# Shaping a minibinder against a DUF2695 protein

The target is a DUF2695 domain-containing protein from Actinomycetes: MTHTPATEAEEFVAELAEALTAPDPGECVFCYLARMTGQFGCDTTPRWARRWRERCAPRATALLRRLAARGGFCDCEVFLNGWSYRADLLVLDPDSGLLDWPLEDPACEGVRAGSTQGCALWVPRRRDR

The starting design is a 63-residue minibinder: NNMVKMMQKIIKVYKGFLERQIKKYEEEGDDKDPEIKMILTILRANYEEAVFIENEILPKLAQ

The two are predicted to dock like this:
Amino acid sequence: MTHTPATEAEEFVAELAEALTAPDPGECVFCYLARMTGQFGCDTTPRWARRWRERCAPRATALLRRLAARGGFCDCEVFLNGWSYRADLLVLDPDSGLLDWPLEDPACEGVRAGSTQGCALWVPRRRDR
Amino acid sequence: NNMVKMMQKIIKVYKGFLERQIKKYEEEGDDKDPEIKMILTILRANYEEAVFIENEILPKLAQ
């Protein structure tokens, strides 16, 4: 079987995709979602949350429903409606006057295997009153 | 083509990772250490390969 540069490149990129989109050891769901949506974007589905559950917490079959219950129907809505970084991690954008995410993602502080909790970087947003 | 667009995103993210690693070793590494020199050589070779895939291979697959 003769490999061409195109088929070798396709195989190489497929292996990169697996390596680059796999959750890191101990990475919590929200750090993973932040990393994936920052690198690859949100496609209006919970594709990254689903991948995280399948890889890190396969028995947590209610995870996507719990995210949606707080308004996280896609990966980006998890952050818009459900959870945020602790306020002390946010930075003031002098151009907008608003608090923003830091330019570099804070390192995940880790969670136990199978945990669907956020690491210490994350807090749930206040629900509507 | 959604598959080729995803491959282009993947290679771009990989290039970014390599750039950050190279910068890290150039700024923080002991450039007299043979192991650091070897690591930088490998990272730079991988970067050149990634650029080649991005510029010469993936656009032809999108045709």

The site is a mostly nonpolar, helical surface made of the target's P5, A6, A9, E10, F12, V13, L16, A17, L20, Q39 and F40. The starting binder meets it with M7, K9, I10, V13 and Y14 from helix 1, and with I53, I57 and L61 from helix 2. Both chains have a V13, so watch which is meant.

All structures and binding changes here come from a computational model, not from measurement. Each trial mutates the parent sequence, meaning the best design so far, and is compared with it. Mutations always refer to the binder.

## Helix 1 and the F40 edge

The first trial, M6L, is predicted to be detrimental to binding. The binder's M6 only grazes the target's F40, yet with leucine there the model cannot place the binder reliably. So light a contact does not explain the result, and M6 stays.

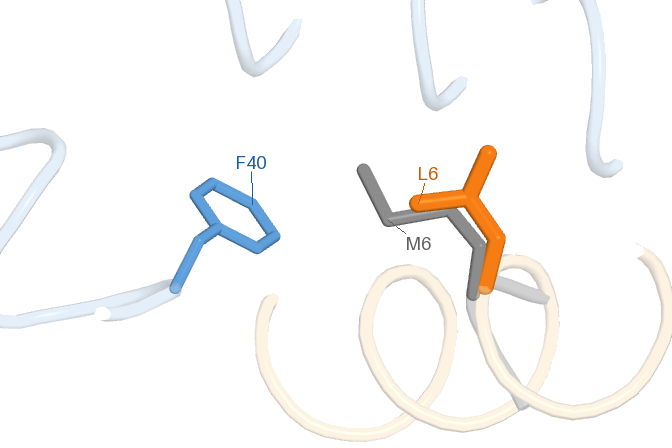
M6L beside the target's F40, overlaid on the parent's pose, with the old side chain gray, the new one orange and target residues blue. Each close-up shows one of several predicted models, with close polar atoms joined by dashes; the text follows the consensus of the predictions, so the two can differ.

Per the model, K9R probably boosts affinity. Lysine lies against the target's F40, and arginine keeps that contact while adding a hydrogen bond to the backbone of the target's Q39. Its flat guanidinium group offers more hydrogen-bond donors and sits well beside aromatic rings, which may explain the gain. R9 joins the parent sequence.

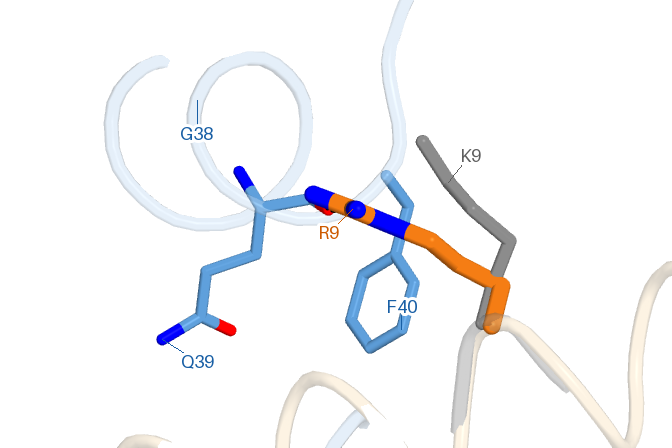
K9R with the target's G38, Q39 and F40.

I11Y+V13S is expected to hinder binding. In the parent, the binder's I11 brushes the target's F12, V13 and L16, while the binder's V13 rests against L20, Q39 and F40. The variant has no dependable placement. Tyrosine may be too bulky, or serine too small and polar for a greasy patch, but this trial cannot separate the two. Neither is kept.

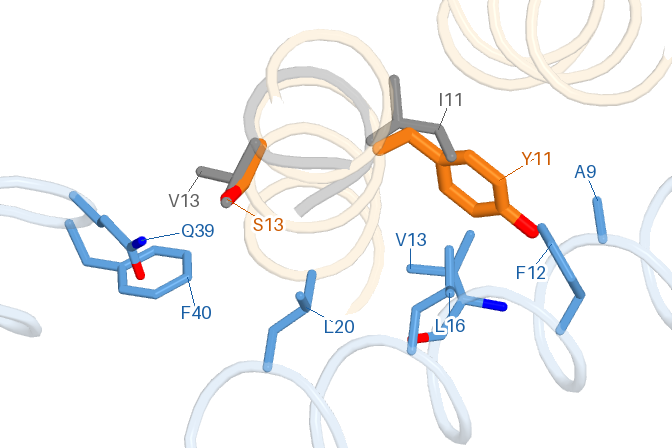
I11Y+V13S, overlaid on the parent's pose, with target residues including F12, V13, L16, L20 and F40.

## The end of helix 2

The F52Y+L61I variant's affinity is estimated to be higher than the parent's. Binder position 52 makes no consistent contact with the target as either residue. At position 61, leucine touches the target's E10, whereas isoleucine touches A6. Alanine seems a more natural partner for a hydrocarbon side chain than glutamate does, although an indirect effect of Y52 remains possible. Both mutations are carried forward.

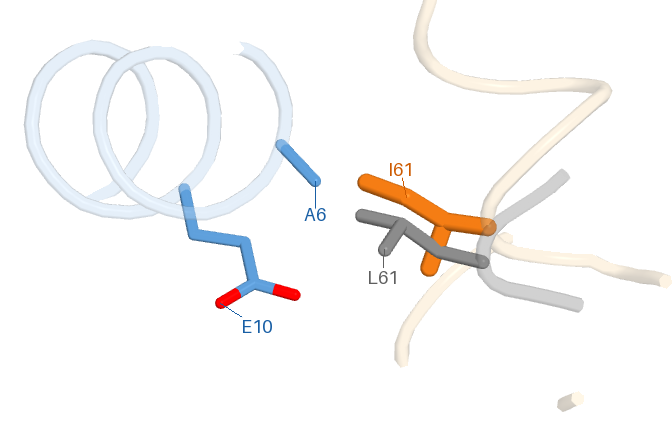
L61I with the target's A6 and E10.

## The nonpolar middle of the site

Under I10Y, predicted binding is worse. The binder's I10 nestles among the target's V13, L16, A17 and F40. Tyrosine trades L16 for L20, and the binder's V13 also loses its contact with the target's Q39. The large ring probably fits this space poorly and disturbs the neighboring packing. The parent is unchanged.

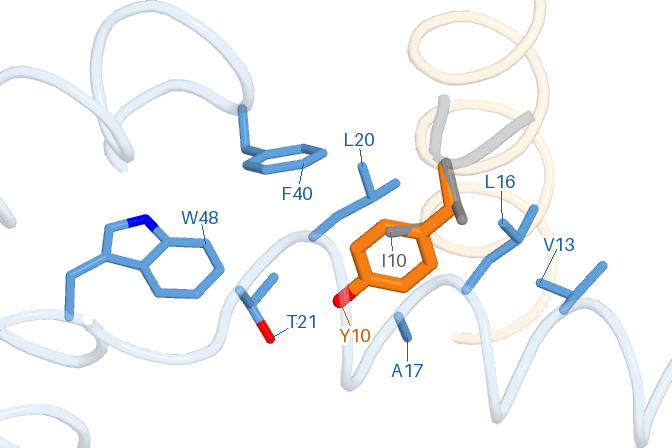
I10Y among target residues including V13, L16, A17, L20 and F40.

With I57Q in place, the binder plausibly binds less well in the model. Isoleucine covers the target's P5 and A9, while glutamine makes no lasting contact and the binder settles into a different pose. Proline and alanine side chains offer an amide no hydrogen-bond partner, so the mutation likely gives up nonpolar contact for nothing. I57 stays.

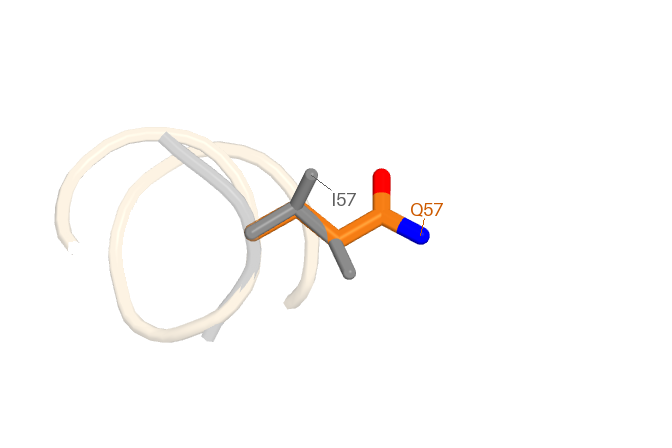
I57Q, with the old binder overlaid on the new pose and no target residue near enough to draw.

I11L is predicted to be beneficial for binding. Both side chains touch the target's V13, so the contacts alone do not account for the difference. Leucine generally favors helices more than isoleucine does, and its branching may fit this spot better. L11 enters the parent sequence.

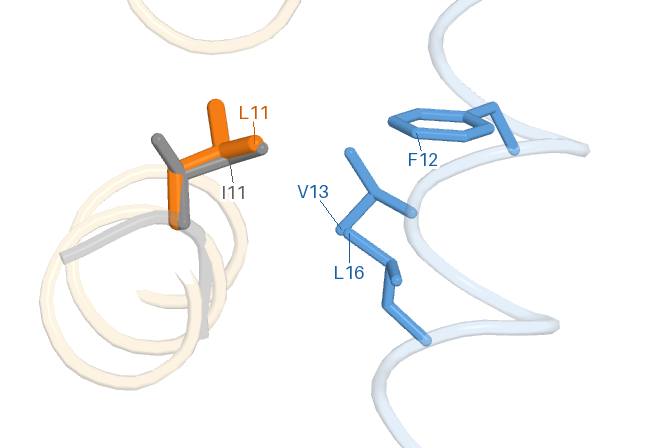
I11L with the target's F12, V13 and L16.

According to the model, I10V probably raises affinity. Valine keeps the contacts with the target's V13, L16 and A17 and gives up the one with F40. Taken with the tyrosine result, this suggests a tight space where a smaller side chain lets the helix seat more comfortably. Losing a contact need not be a setback, and V10 is retained.

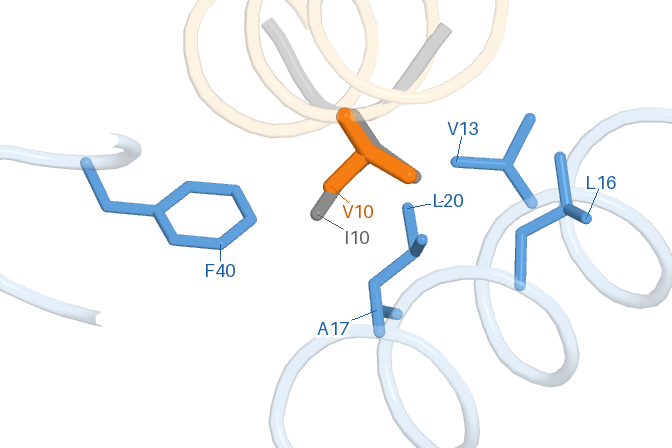
I10V with the target's V13, L16, A17, L20 and F40.

Y14F is expected to hinder binding severely. The binder's Y14 leans on the target's L16, and with phenylalanine the model finds no convincing arrangement of the complex. Only a hydroxyl is removed, and no hydrogen bond from it to the target is seen, so the size of the loss is unexplained. Y14 is kept.

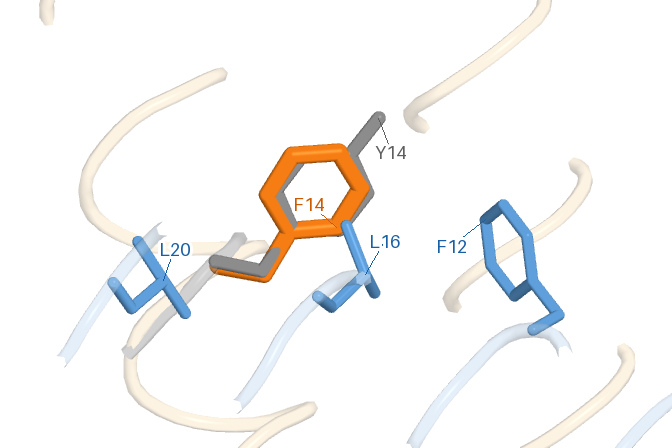
Y14F, overlaid on the parent's pose, with the target's F12, L16 and L20.

## Around the target's A9, E10 and F12

The I57L variant's affinity is estimated to be far lower than the parent's. Isoleucine touches the target's A9 in this parent, and leucine reaches both P5 and A9, but the binder's M3 loses its contact with the target's E10. Leucine's different shape may shift how the helices sit. Since glutamine also fares poorly, the position appears to need isoleucine's shape as well as its nonpolar character, and I57 remains.

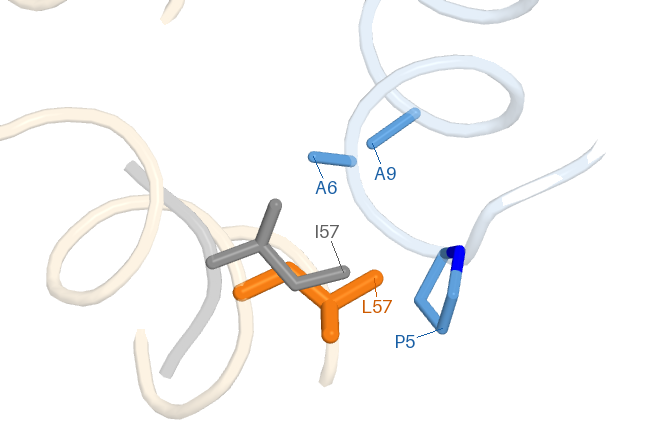
I57L with the target's P5, A6 and A9.

Under L11W+E49V, computed binding is much worse. In the parent, L11 contacts the target's V13 and E49 has no regular partner on the target. The variant cannot be positioned with any certainty. Crowding by tryptophan would fit the earlier trial with tyrosine at position 11, but both aromatics arrive with a second mutation, so the cause is unproven. The pair is dropped.

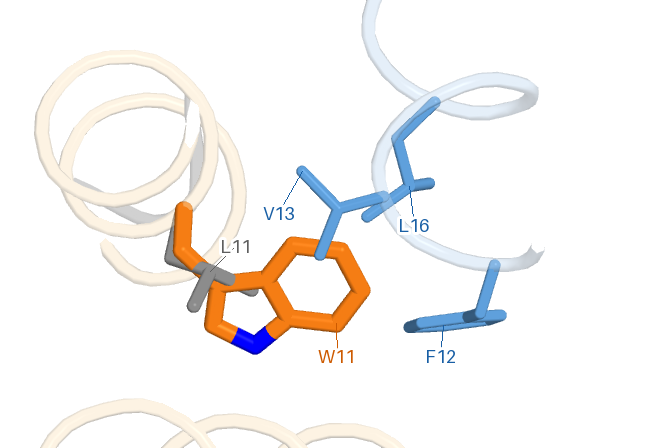
L11W, overlaid on the parent's pose, with the target's F12, V13 and L16.

With M3K+E49K in place, the model suggests that the binder plausibly binds better. Like methionine, K3 lies along the target's E10, but it also forms a salt bridge with it. K49 reaches the target's F12, which glutamate did not hold, and the binder's I53 gains contact with the target's A9. Both mutations also make the binder more positive, which may suit this acidic stretch of the target. Neither can take the credit alone, and both are adopted.

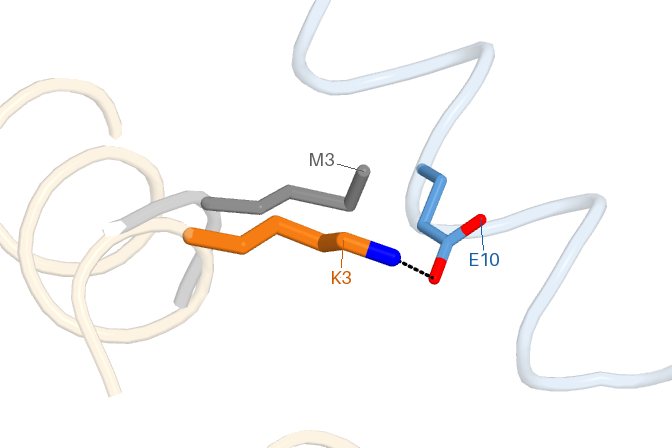
M3K with the target's E10.

K49Q is predicted to be roughly neutral for binding. Glutamine touches the target's F12 just as lysine does. A positive charge therefore seems unnecessary here, and the methylene groups common to both side chains may be what meets the ring. The parent keeps K49.

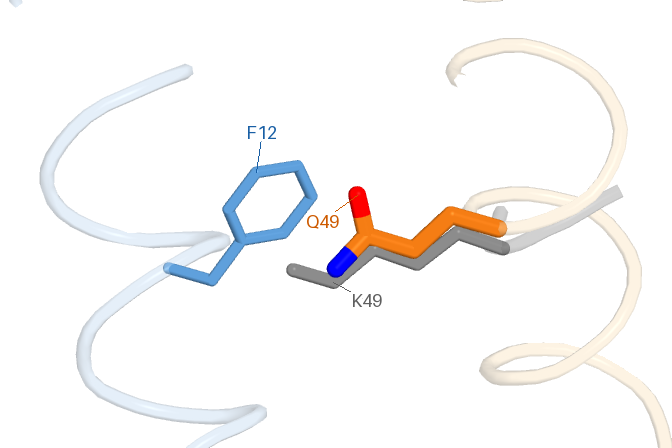
K49Q with the target's F12.

## The faces of both helices

In the model, V13L+I53F probably lowers affinity. At binder position 13, leucine keeps the target's Q39 and F40 but loses L20. At position 53, phenylalanine adds the target's E8 to the A9 and F12 that isoleucine already covers. The binder's M6 and L11 also pick up the target's F40 and F12, respectively. The extra bulk may rearrange the interface without improving its fit, though either mutation could be responsible. Both are discarded.

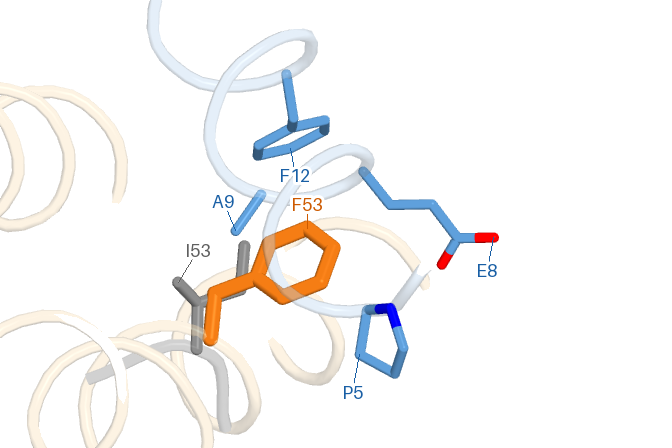
I53F with the target's P5, E8, A9 and F12.

L11E is expected to hinder binding greatly. Glutamate still touches the target's V13, but it puts a charge against a nonpolar side chain, where shedding water is likely costly. The salt bridge between the binder's K3 and the target's E10 disappears, and new contacts from the binder's M6 to the target's F40 and W48 do not compensate. L11 stays.

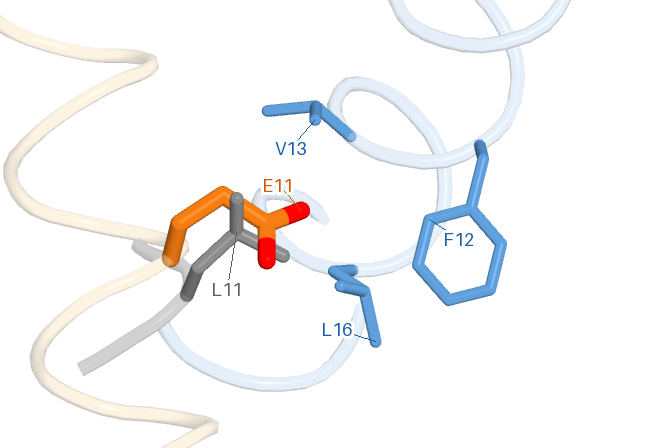
L11E with the target's F12, V13 and L16.

The M7G variant's affinity is estimated to be lower than the parent's. Methionine spans the target's A9, E10 and V13, whereas glycine only skims V13. The binder's I57 also loses the target's P5, while its M6 gains F40. Removing the side chain probably leaves a gap, and glycine tends to destabilize helices. M7 is retained.

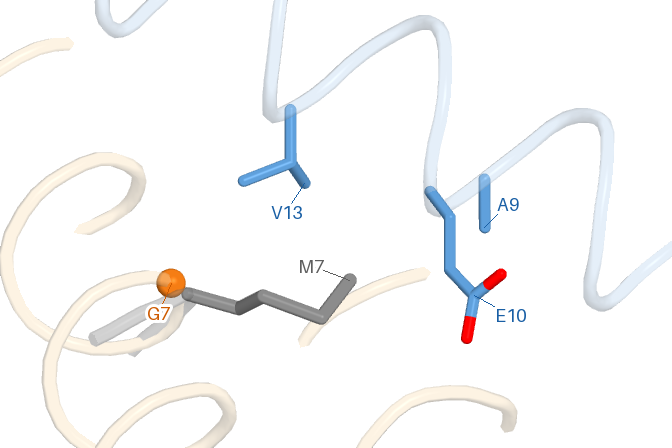
M7G with the target's A9, E10 and V13.

## The resulting design

The best design overall carries M3K+K9R+I10V+I11L+E49K+F52Y+L61I. It is predicted to bind far better than the starting design, and the model is confident in its interface.

Its sequence is: NNKVKMMQRVLKVYKGFLERQIKKYEEEGDDKDPEIKMILTILRANYEKAVYIENEILPKIAQ

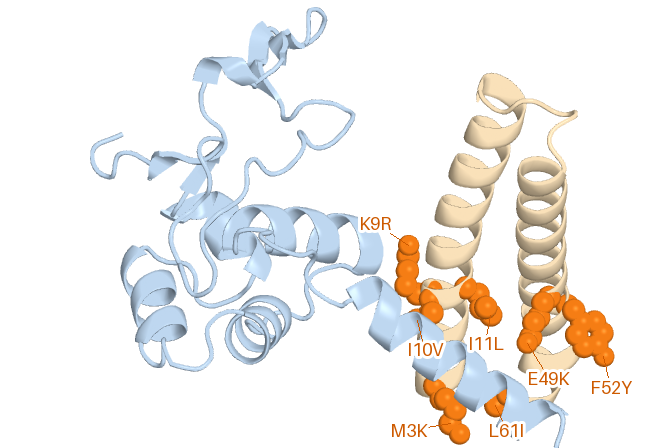
The final complex, with the target pale blue, the binder pale orange and side chains that differ from the start as orange spheres.

## What this target wants

The predictions favor a closely fitted nonpolar center. On binder helix 1, that means M7 across the target's A9, E10 and V13, a small valine at position 10 against V13, L16 and A17, and leucine at position 11 against V13. The binder's V13 covers the target's L20, Q39 and F40, and its Y14 covers F12 and L16. On helix 2, isoleucines at 53, 57 and 61 cover the target's F12, A9, P5 and A6.

At the edges, the model favors long polar side chains. The binder's R9 lies against the target's F40, although its hydrogen bond to Q39 is not seen in the final complex. K3 pairs with the target's E10, and either lysine or glutamine serves at position 49 beside F12.

The predictions argue against tyrosine at binder position 10, glutamate at 11, glycine at 7 and glutamine at 57. Aromatics at 11 or 53, and serine or leucine at 13, are suspect but are tested only alongside other mutations. Even conservative changes need checking, since M6L is predicted to weaken binding, and Y14F and I57L to weaken it greatly.